The target was a DUF600 family protein from Aquimarina, possibly a single domain of it.

Target sequence: MKERIVENIKRLSLHDSILKKIDRIEDKLILTVDWAKIEDYTEKNIEEGLVLGNCRLTFYELNNESLTIDFRGTPGNENIAPKEIEFDIKLFKEWLILDNKSVDENKYCLNGLIDYENKYGWLDWNFYFSKFELSWNNYITWEEWRNGKIVKKE

Starting minibinder: MTRAEELARRARSADRESRYDLFDELLDLVRPELSEREFVAAYKALRRGVRDRDLELIERLVAVLDAHRDNEDVRFFADELREVYGLPPAR

Co-folded model of the target and the binder:
């Protein structure tokens, strides 16, 4: 497994990534996703970017975590205010991430639809951290992916 | 021609990345015909199915759409998915 430190995680896209596993160890958050893209990865002979198979995102010194659900999107829920909830690992069973956003190099937001108490809502999962690491085993280039290649998951 | 028909025609000749976006737009266009749970199931099946070329997931997506074929836009989308992925005709 290659370990890398990525200073600017804005170039990491988790759009349509599936969150497979969450490990919380003291103040460290470790996310395992089955898919990710790195835009403009410019190592030797790679001009556009990478598509990653299984990879790990490690956030060190996690703090100021908040989870907010917006239930707009079902009939009759137009006037329901966003709701803050507590972290519950059961919310994230095979969670399809819609979007990820990096703010000021020390704040991260993951967004996507969840089933919370039999209602679909848009979750915003926000947290702060001091350090970020990304690691992966397998990748292909964007050109390879566009031409039909499938990244290995192991 | 309808918007669904236009998008379906573009998706047929598109490269993989453009096709992904066009199918996502088509799903959003037919969302009013789907229940919320149907939409979410279709959304997940579409994104992973196209991402990974997983025909089982594409078949699940088409099955959701087939329940609503009375709608013309839904028919265009389902038929285009069948064409692109080589699935048998509806019936």
């Amino acid at each position: 497994m290659k370990e890398r430190i990525v200073e600017n995680i804005k170039r990491l896209s988790l759009h349509d990534s599936i969150l497979k596993k969450i490990d919380r160890i003291e103040d460290k958050l470790i996310l395992t996703v089955d898919w990710a893209k790195i835009e403009d990865y410019t190592e030797k002979n790679i001009e556009e970017g990478l598509v990653l198979g299984n990879c790990r995102l490690t956030f060190y010194e996690l703090n100021n975590e908040s989870l907010t659900i917006d239930f707009r999107g079902t009939p009759g829920n137009e006037n329901i205010a966003p709701k803050e909830i507590e972290f519950d690992i059961k919310l994230f069973k095979e969670w399809l991430i819609l979007d990820n956003k990096s703010v000021d190099e020390n704040k991260y937001c993951l967004n996507g639809l969840i089933d919370y108490e039999n209602k679909y809502g848009w979750l915003d999962w926000n947290f702060y951290f001091s350090k970020f690491e990304l690691s992966w085993n397998n990748y292909i280039t964007w050109e390879e992916w566009r031409n039909g290649k499938i990244v290995k998951k192991e | 021609m309808t918007r669904a028909e236009e998008l379906a025609r573009r998706a047929r000749s598109a490269d993989r990345e453009s096709r992904y976006d066009l199918f996502d737009e088509l799903l959003d266009l037919v969302r009013p015909e789907l229940s919320e749970r149907e939409f979410v199931a279709a959304y997940k099946a579409l994104r992973r199915g196209v991402r990974d070329r997983d025909l089982e997931l594409i078949e699940r997506l088409v099955a959701v759409l087939d329940a609503h074929r009375d709608n013309e836009d839904v028919r265009f989308f389902a038929d285009e998915l069948r064409e692109v992925y080589g699935l048998p005709p509806a019936r």

All structures here, and all gains, losses and ties in binding, were computed rather than measured.

The first mutant carried Y43F, in the binder's third helix, where the tyrosine packed against target L96. Benchmarked against the starting design, it ranked about equally for predicted binding. The phenylalanine touched target L98 and W122 as well as L96, so the hydroxyl seemed dispensable and the extra contacts brought no evident benefit. The starting design remained the current lead.

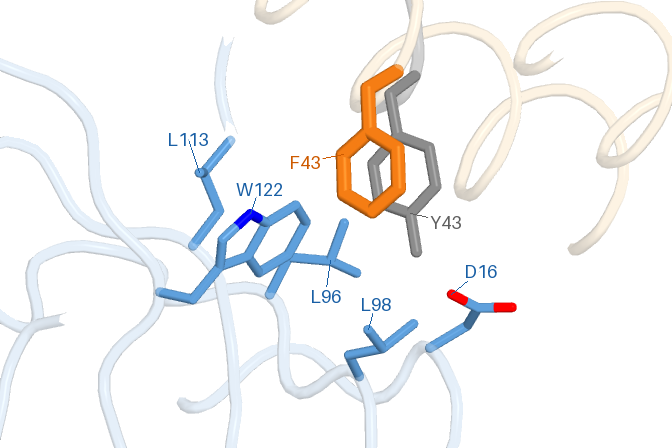
Y43F beside target L96, L98 and W122, with the old side chain gray, the new one orange and target residues blue. Here and below, any dashes link polar atoms that lie close in one sampled model; the description keeps to bonds found in a majority of the models.

In the same helix, R47Q replaced an arginine that hydrogen-bonded to target H15 and made a salt bridge with target D16, against which it also packed. The mutant was predicted to bind more weakly than the current lead and was dropped. It could not be docked with confidence. Glutamine can hydrogen-bond but is uncharged, so the lost pairing with D16 was a likely cause.

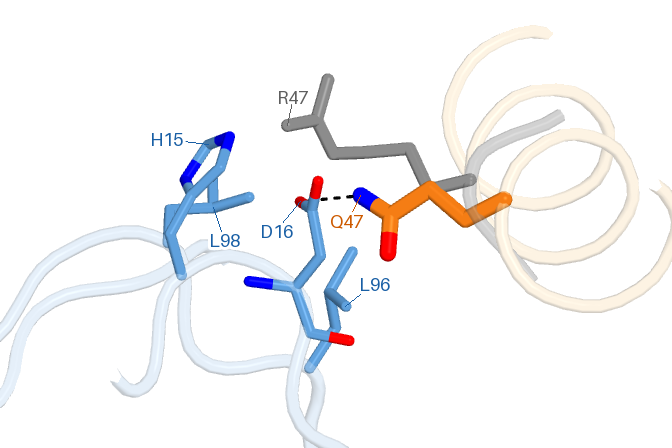
R47Q near target H15 and D16.

Y43W put a larger ring in place of the binder tyrosine resting on target L96. The computed verdict was no real change, and the current lead stayed. Tryptophan still touched only L96, suggesting that its extra bulk found nothing more to hold.

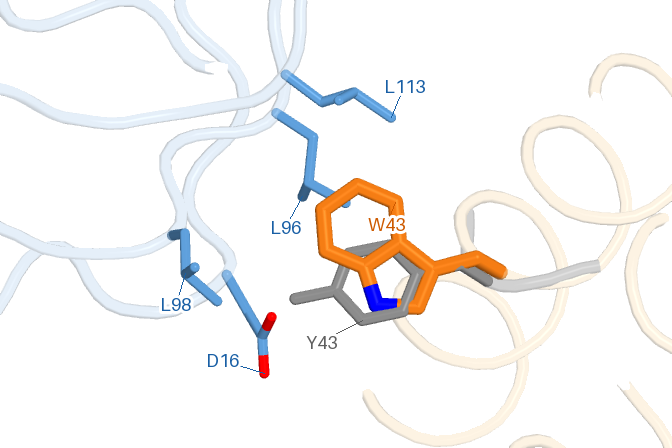
Y43W near target L96 and L98.

E36V, earlier in the third helix, changed a glutamate that lay against target Y120. It was expected to leave binding much as it was, and was not kept. Valine preserved that contact and added target P75, so the negative charge appeared unnecessary.

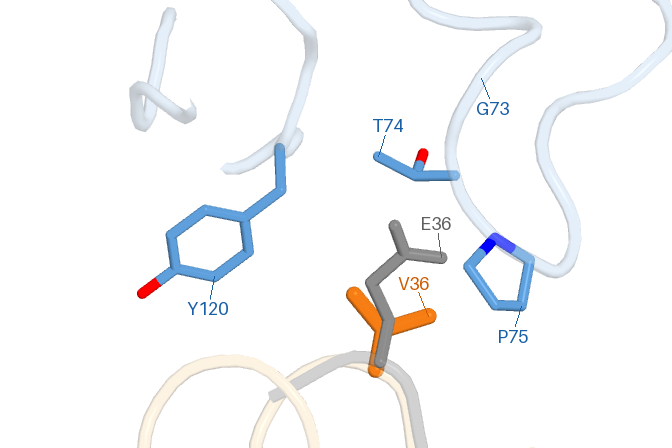
E36V with target P75 and Y120.

The next mutant combined Y43S, K44P and R47V. Binder Y43 and K44 had both packed on target L96, while R47 engaged target H15 and D16. Under these mutations, predicted affinity fell sharply, and they were discarded. No reliable binding arrangement emerged. Serine offers little hydrophobic surface, proline disrupts helices and valine cannot form a salt bridge, so any of them could have contributed.

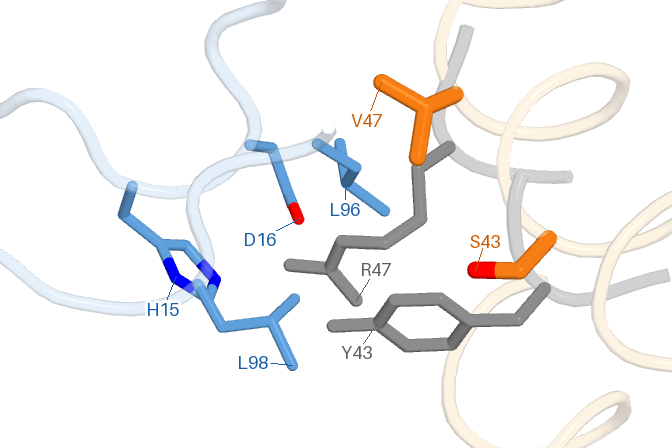
R47V and Y43S near target H15, D16, L96 and L98.

R47K exchanged the binder arginine that contacted target H15 and D16 for another basic residue. Modelled binding resembled that of the current lead, which was retained. Lysine lost the hydrogen bond to H15 but kept the packing and salt bridge with D16. Read alongside R47Q, this suggested that position 47 needed a positive charge more than it needed arginine.

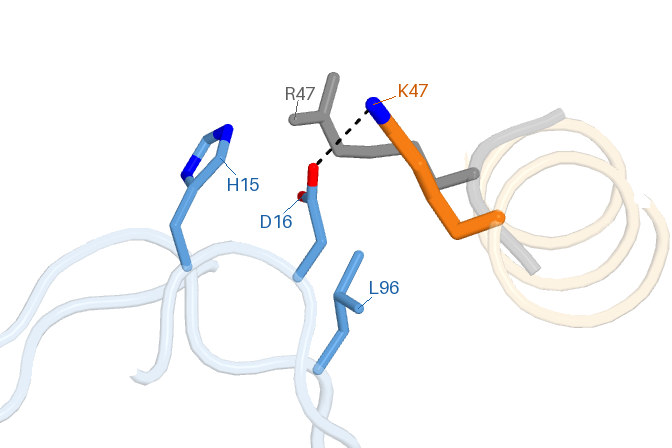
R47K with target H15 and D16.

E36Q, R37A and R48N came together in the third helix. Binder E36 and R37 lay against target Y120, and R37 also paired with target D115. Binder R48 packed on target I18, close to the like charge of target K20. Against the current lead, the mutant ranked about level for predicted binding and was not adopted. Q36 kept Y120, A37 made no lasting contact, and N48 kept I18 while hydrogen-bonding to the target D16 backbone. The D115 salt bridge looked expendable, although a loss and a gain might have cancelled.

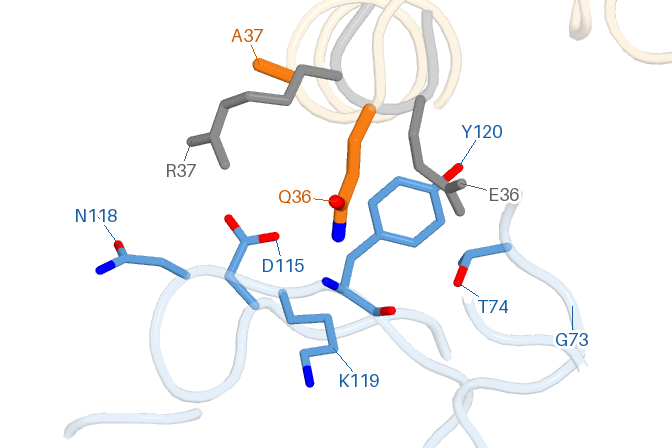
E36Q and R37A near target D115 and Y120.

Y43L replaced the binder tyrosine on target L96 with an aliphatic side chain. The mutant was predicted to bind more strongly and became the current lead. Leucine still packed on L96, while binder R47 lost its hydrogen bond to target H15, so the contacts alone did not explain the gain. Since phenylalanine and tryptophan had both been neutral, a smaller, branched hydrophobe may simply have fitted better than a ring.

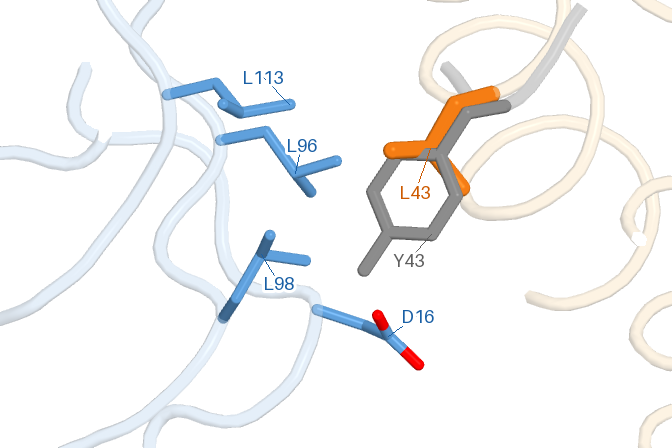
Y43L near target L96 and L98.

Y20H, K44Y and R47Y were then added to that design. Binder Y20, in the second helix, hydrogen-bonded to and packed on target D16. Binder K44 and R47 touched target L96, and R47 also formed its salt bridge with D16. The prediction was for much weaker binding, so the current lead stood. The complex could not be modelled confidently. Losing the charge at 47 fitted the earlier pattern, but the other two mutations could have shared the blame.

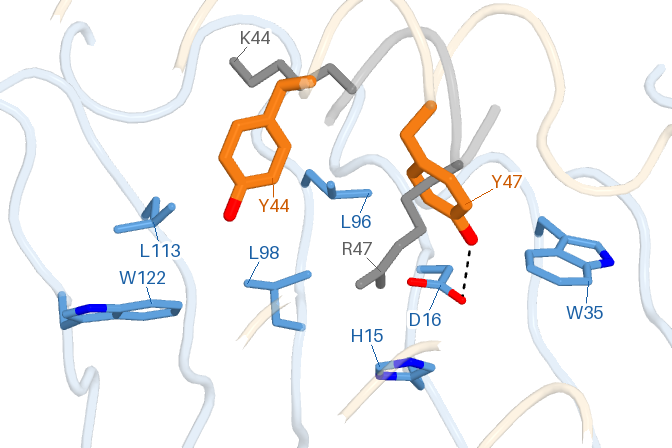
R47Y and K44Y near target D16, W35 and L96.

R48F changed a binder arginine that, in the current lead, packed on target I18, sat near target K20 and made a salt bridge with target E94. It was expected to weaken binding and was set aside. Phenylalanine touched I18 and target L96, but binder L43 and K44 both lost L96, and a new hydrogen bond from binder R31 to the target G73 backbone did not compensate. The ring may have crowded its neighbours off L96, besides giving up the salt bridge.

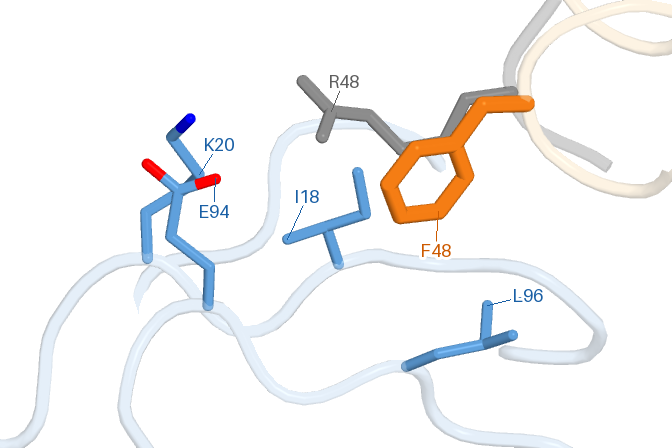
R48F among target I18, K20, E94 and L96.

Another mutant carried S13G, R16P and F76L. Binder S13 and F76, in the first and fifth helices, had no steady contact with the target. Binder R16, in the second, hydrogen-bonded to the backbone of target W145, G148 and K149 and packed on W145 and G148. Under these mutations, computed affinity held roughly steady, and none was kept. P16 touched only target R146, while G13 and L76 remained unengaged. The arginine's hydrogen bonds apparently counted for less than their appearance suggested.

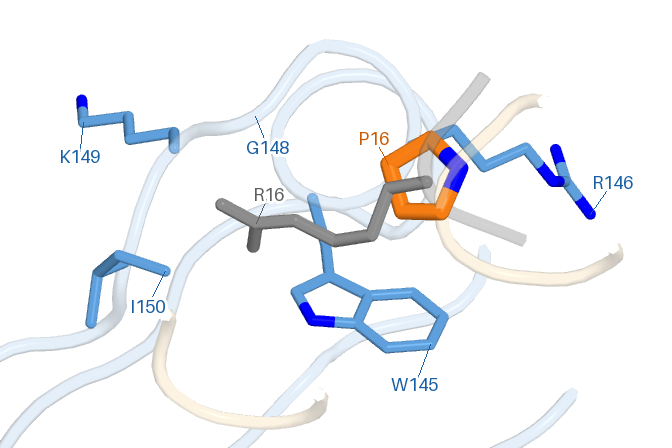
R16P near target W145, R146, G148 and K149.

Y20K altered the binder tyrosine that packed on and hydrogen-bonded to target D16. Predicted binding surpassed that of the current lead, and this mutant, carrying Y43L and Y20K, took its place. Lysine formed a salt bridge with D16 and a hydrogen bond with target H15. A charged partner probably suited the aspartate better than a neutral hydroxyl did, echoing the results at position 47.

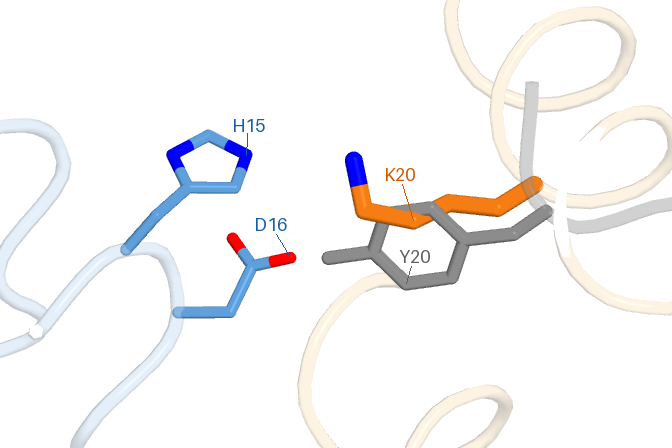
Y20K with target H15 and D16.

R48L replaced the binder arginine that packed on target I18. Compared with the current lead, the mutant ranked far lower for predicted binding and was dropped. The binder shifted, leaving leucine without a stable contact. Binder R16 lost its hold on target W145 and K149, while binder R53 moved against target W145 and R146 and binder E80 met target H15. The rearrangement probably accounted for the decline, but the contacts did not reveal its cause.

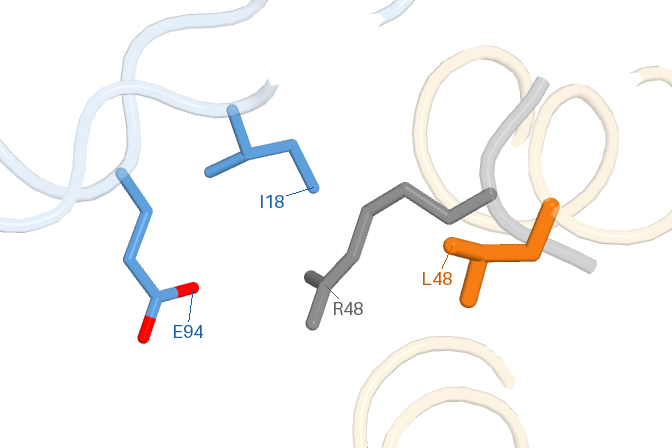
R48L near target I18 and E94.

R48L appeared again together with V40A and R91Q. Binder V40, in the third helix, packed on target Y120, R48 lay on target I18, and the terminal R91 made no lasting contact. This mutant was predicted to bind more strongly and became the current lead, with all three mutations. A40 kept Y120, L48 held I18, and Q91 stayed unengaged. Binder F39 now packed on target L113 and W122, and L43 reached target L98, although R16 lost its hydrogen bond to target K149.

The smaller alanine may have let the helix settle closer to this hydrophobic patch, but neither V40A nor R91Q was tested alone. The contrast with R48L by itself showed how much a mutation's predicted effect could depend on the rest of the binder.

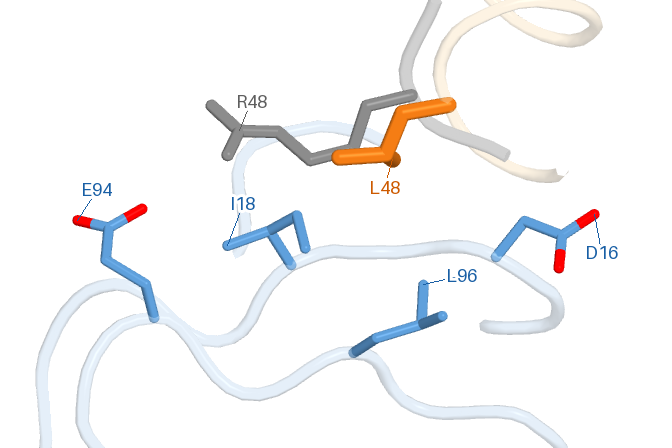
R48L, within the triple mutant, near target I18 and L96.

E36H, F39E and A40H all fell in the third helix. Binder E36 and A40 packed on target Y120, with E36 also hydrogen-bonded to its backbone, and F39 lay on target L113 and W122. The computed verdict was far weaker binding, and the current lead stayed. Both histidines touched Y120, but that hydrogen bond was gone and E39 made no steady contact. The binder moved, separating its R16 from target W145 and its K20 from the salt bridge with target D16. A charge facing a hydrophobic patch and added bulk at 40 were plausible causes that could not be told apart.

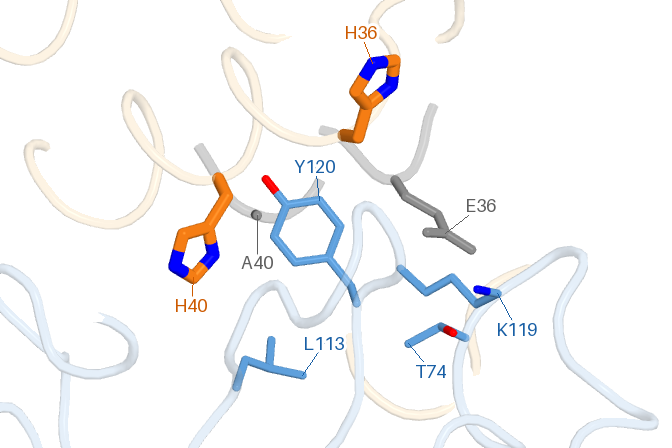
E36H and A40H near target L113 and Y120.

R16Q changed the binder arginine that packed on target W145 and hydrogen-bonded to its backbone. It was expected to leave binding about as it was, and was not kept. Glutamine only grazed target W145 and R146, while binder R53 picked up a hydrogen bond to the W145 backbone, perhaps compensating. As in the mutant containing R16P, arginine seemed optional here.

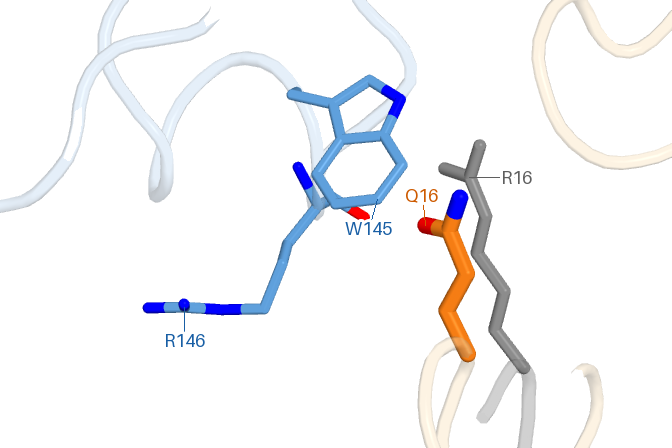
R16Q beside target W145 and R146.

The best design overall carried Y20K, V40A, Y43L, R48L and R91Q. Its interface was modelled with confidence, and its predicted binding was far better than that of the starting design.

Final sequence: MTRAEELARRARSADRESRKDLFDELLDLVRPELSEREFAAALKALRLGVRDRDLELIERLVAVLDAHRDNEDVRFFADELREVYGLPPAQ

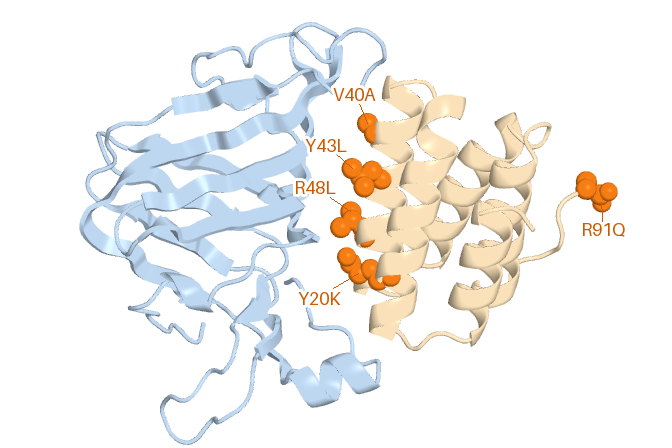
The final complex, with the target pale blue, the binder pale orange and side chains that differ from the start as orange spheres.

For this target, the predictions favored positive charge around target D16, supplied by lysine at binder position 20 and arginine or lysine at 47. In the final model, binder R51 also contacted D16, packed on target W35 and paired with target D34, while binder D52 paired with target K153, though neither position was varied.

They also favored a compact hydrophobic face on the third helix: leucine at 43 by target L96 and L98, phenylalanine at 39 on L113 and W122, and alanine at 40 against Y120, the last two supported only by combined mutants. Leucine at 48, on target I18, was favored only in company with V40A and R91Q. Binder positions 16, 36 and 37 appeared more forgiving. The predictions argued against removing the charge at 47, placing phenylalanine at 48 or introducing R48L alone, and, less certainly, against charge at 39, bulk at 40, or proline or tyrosine at 44.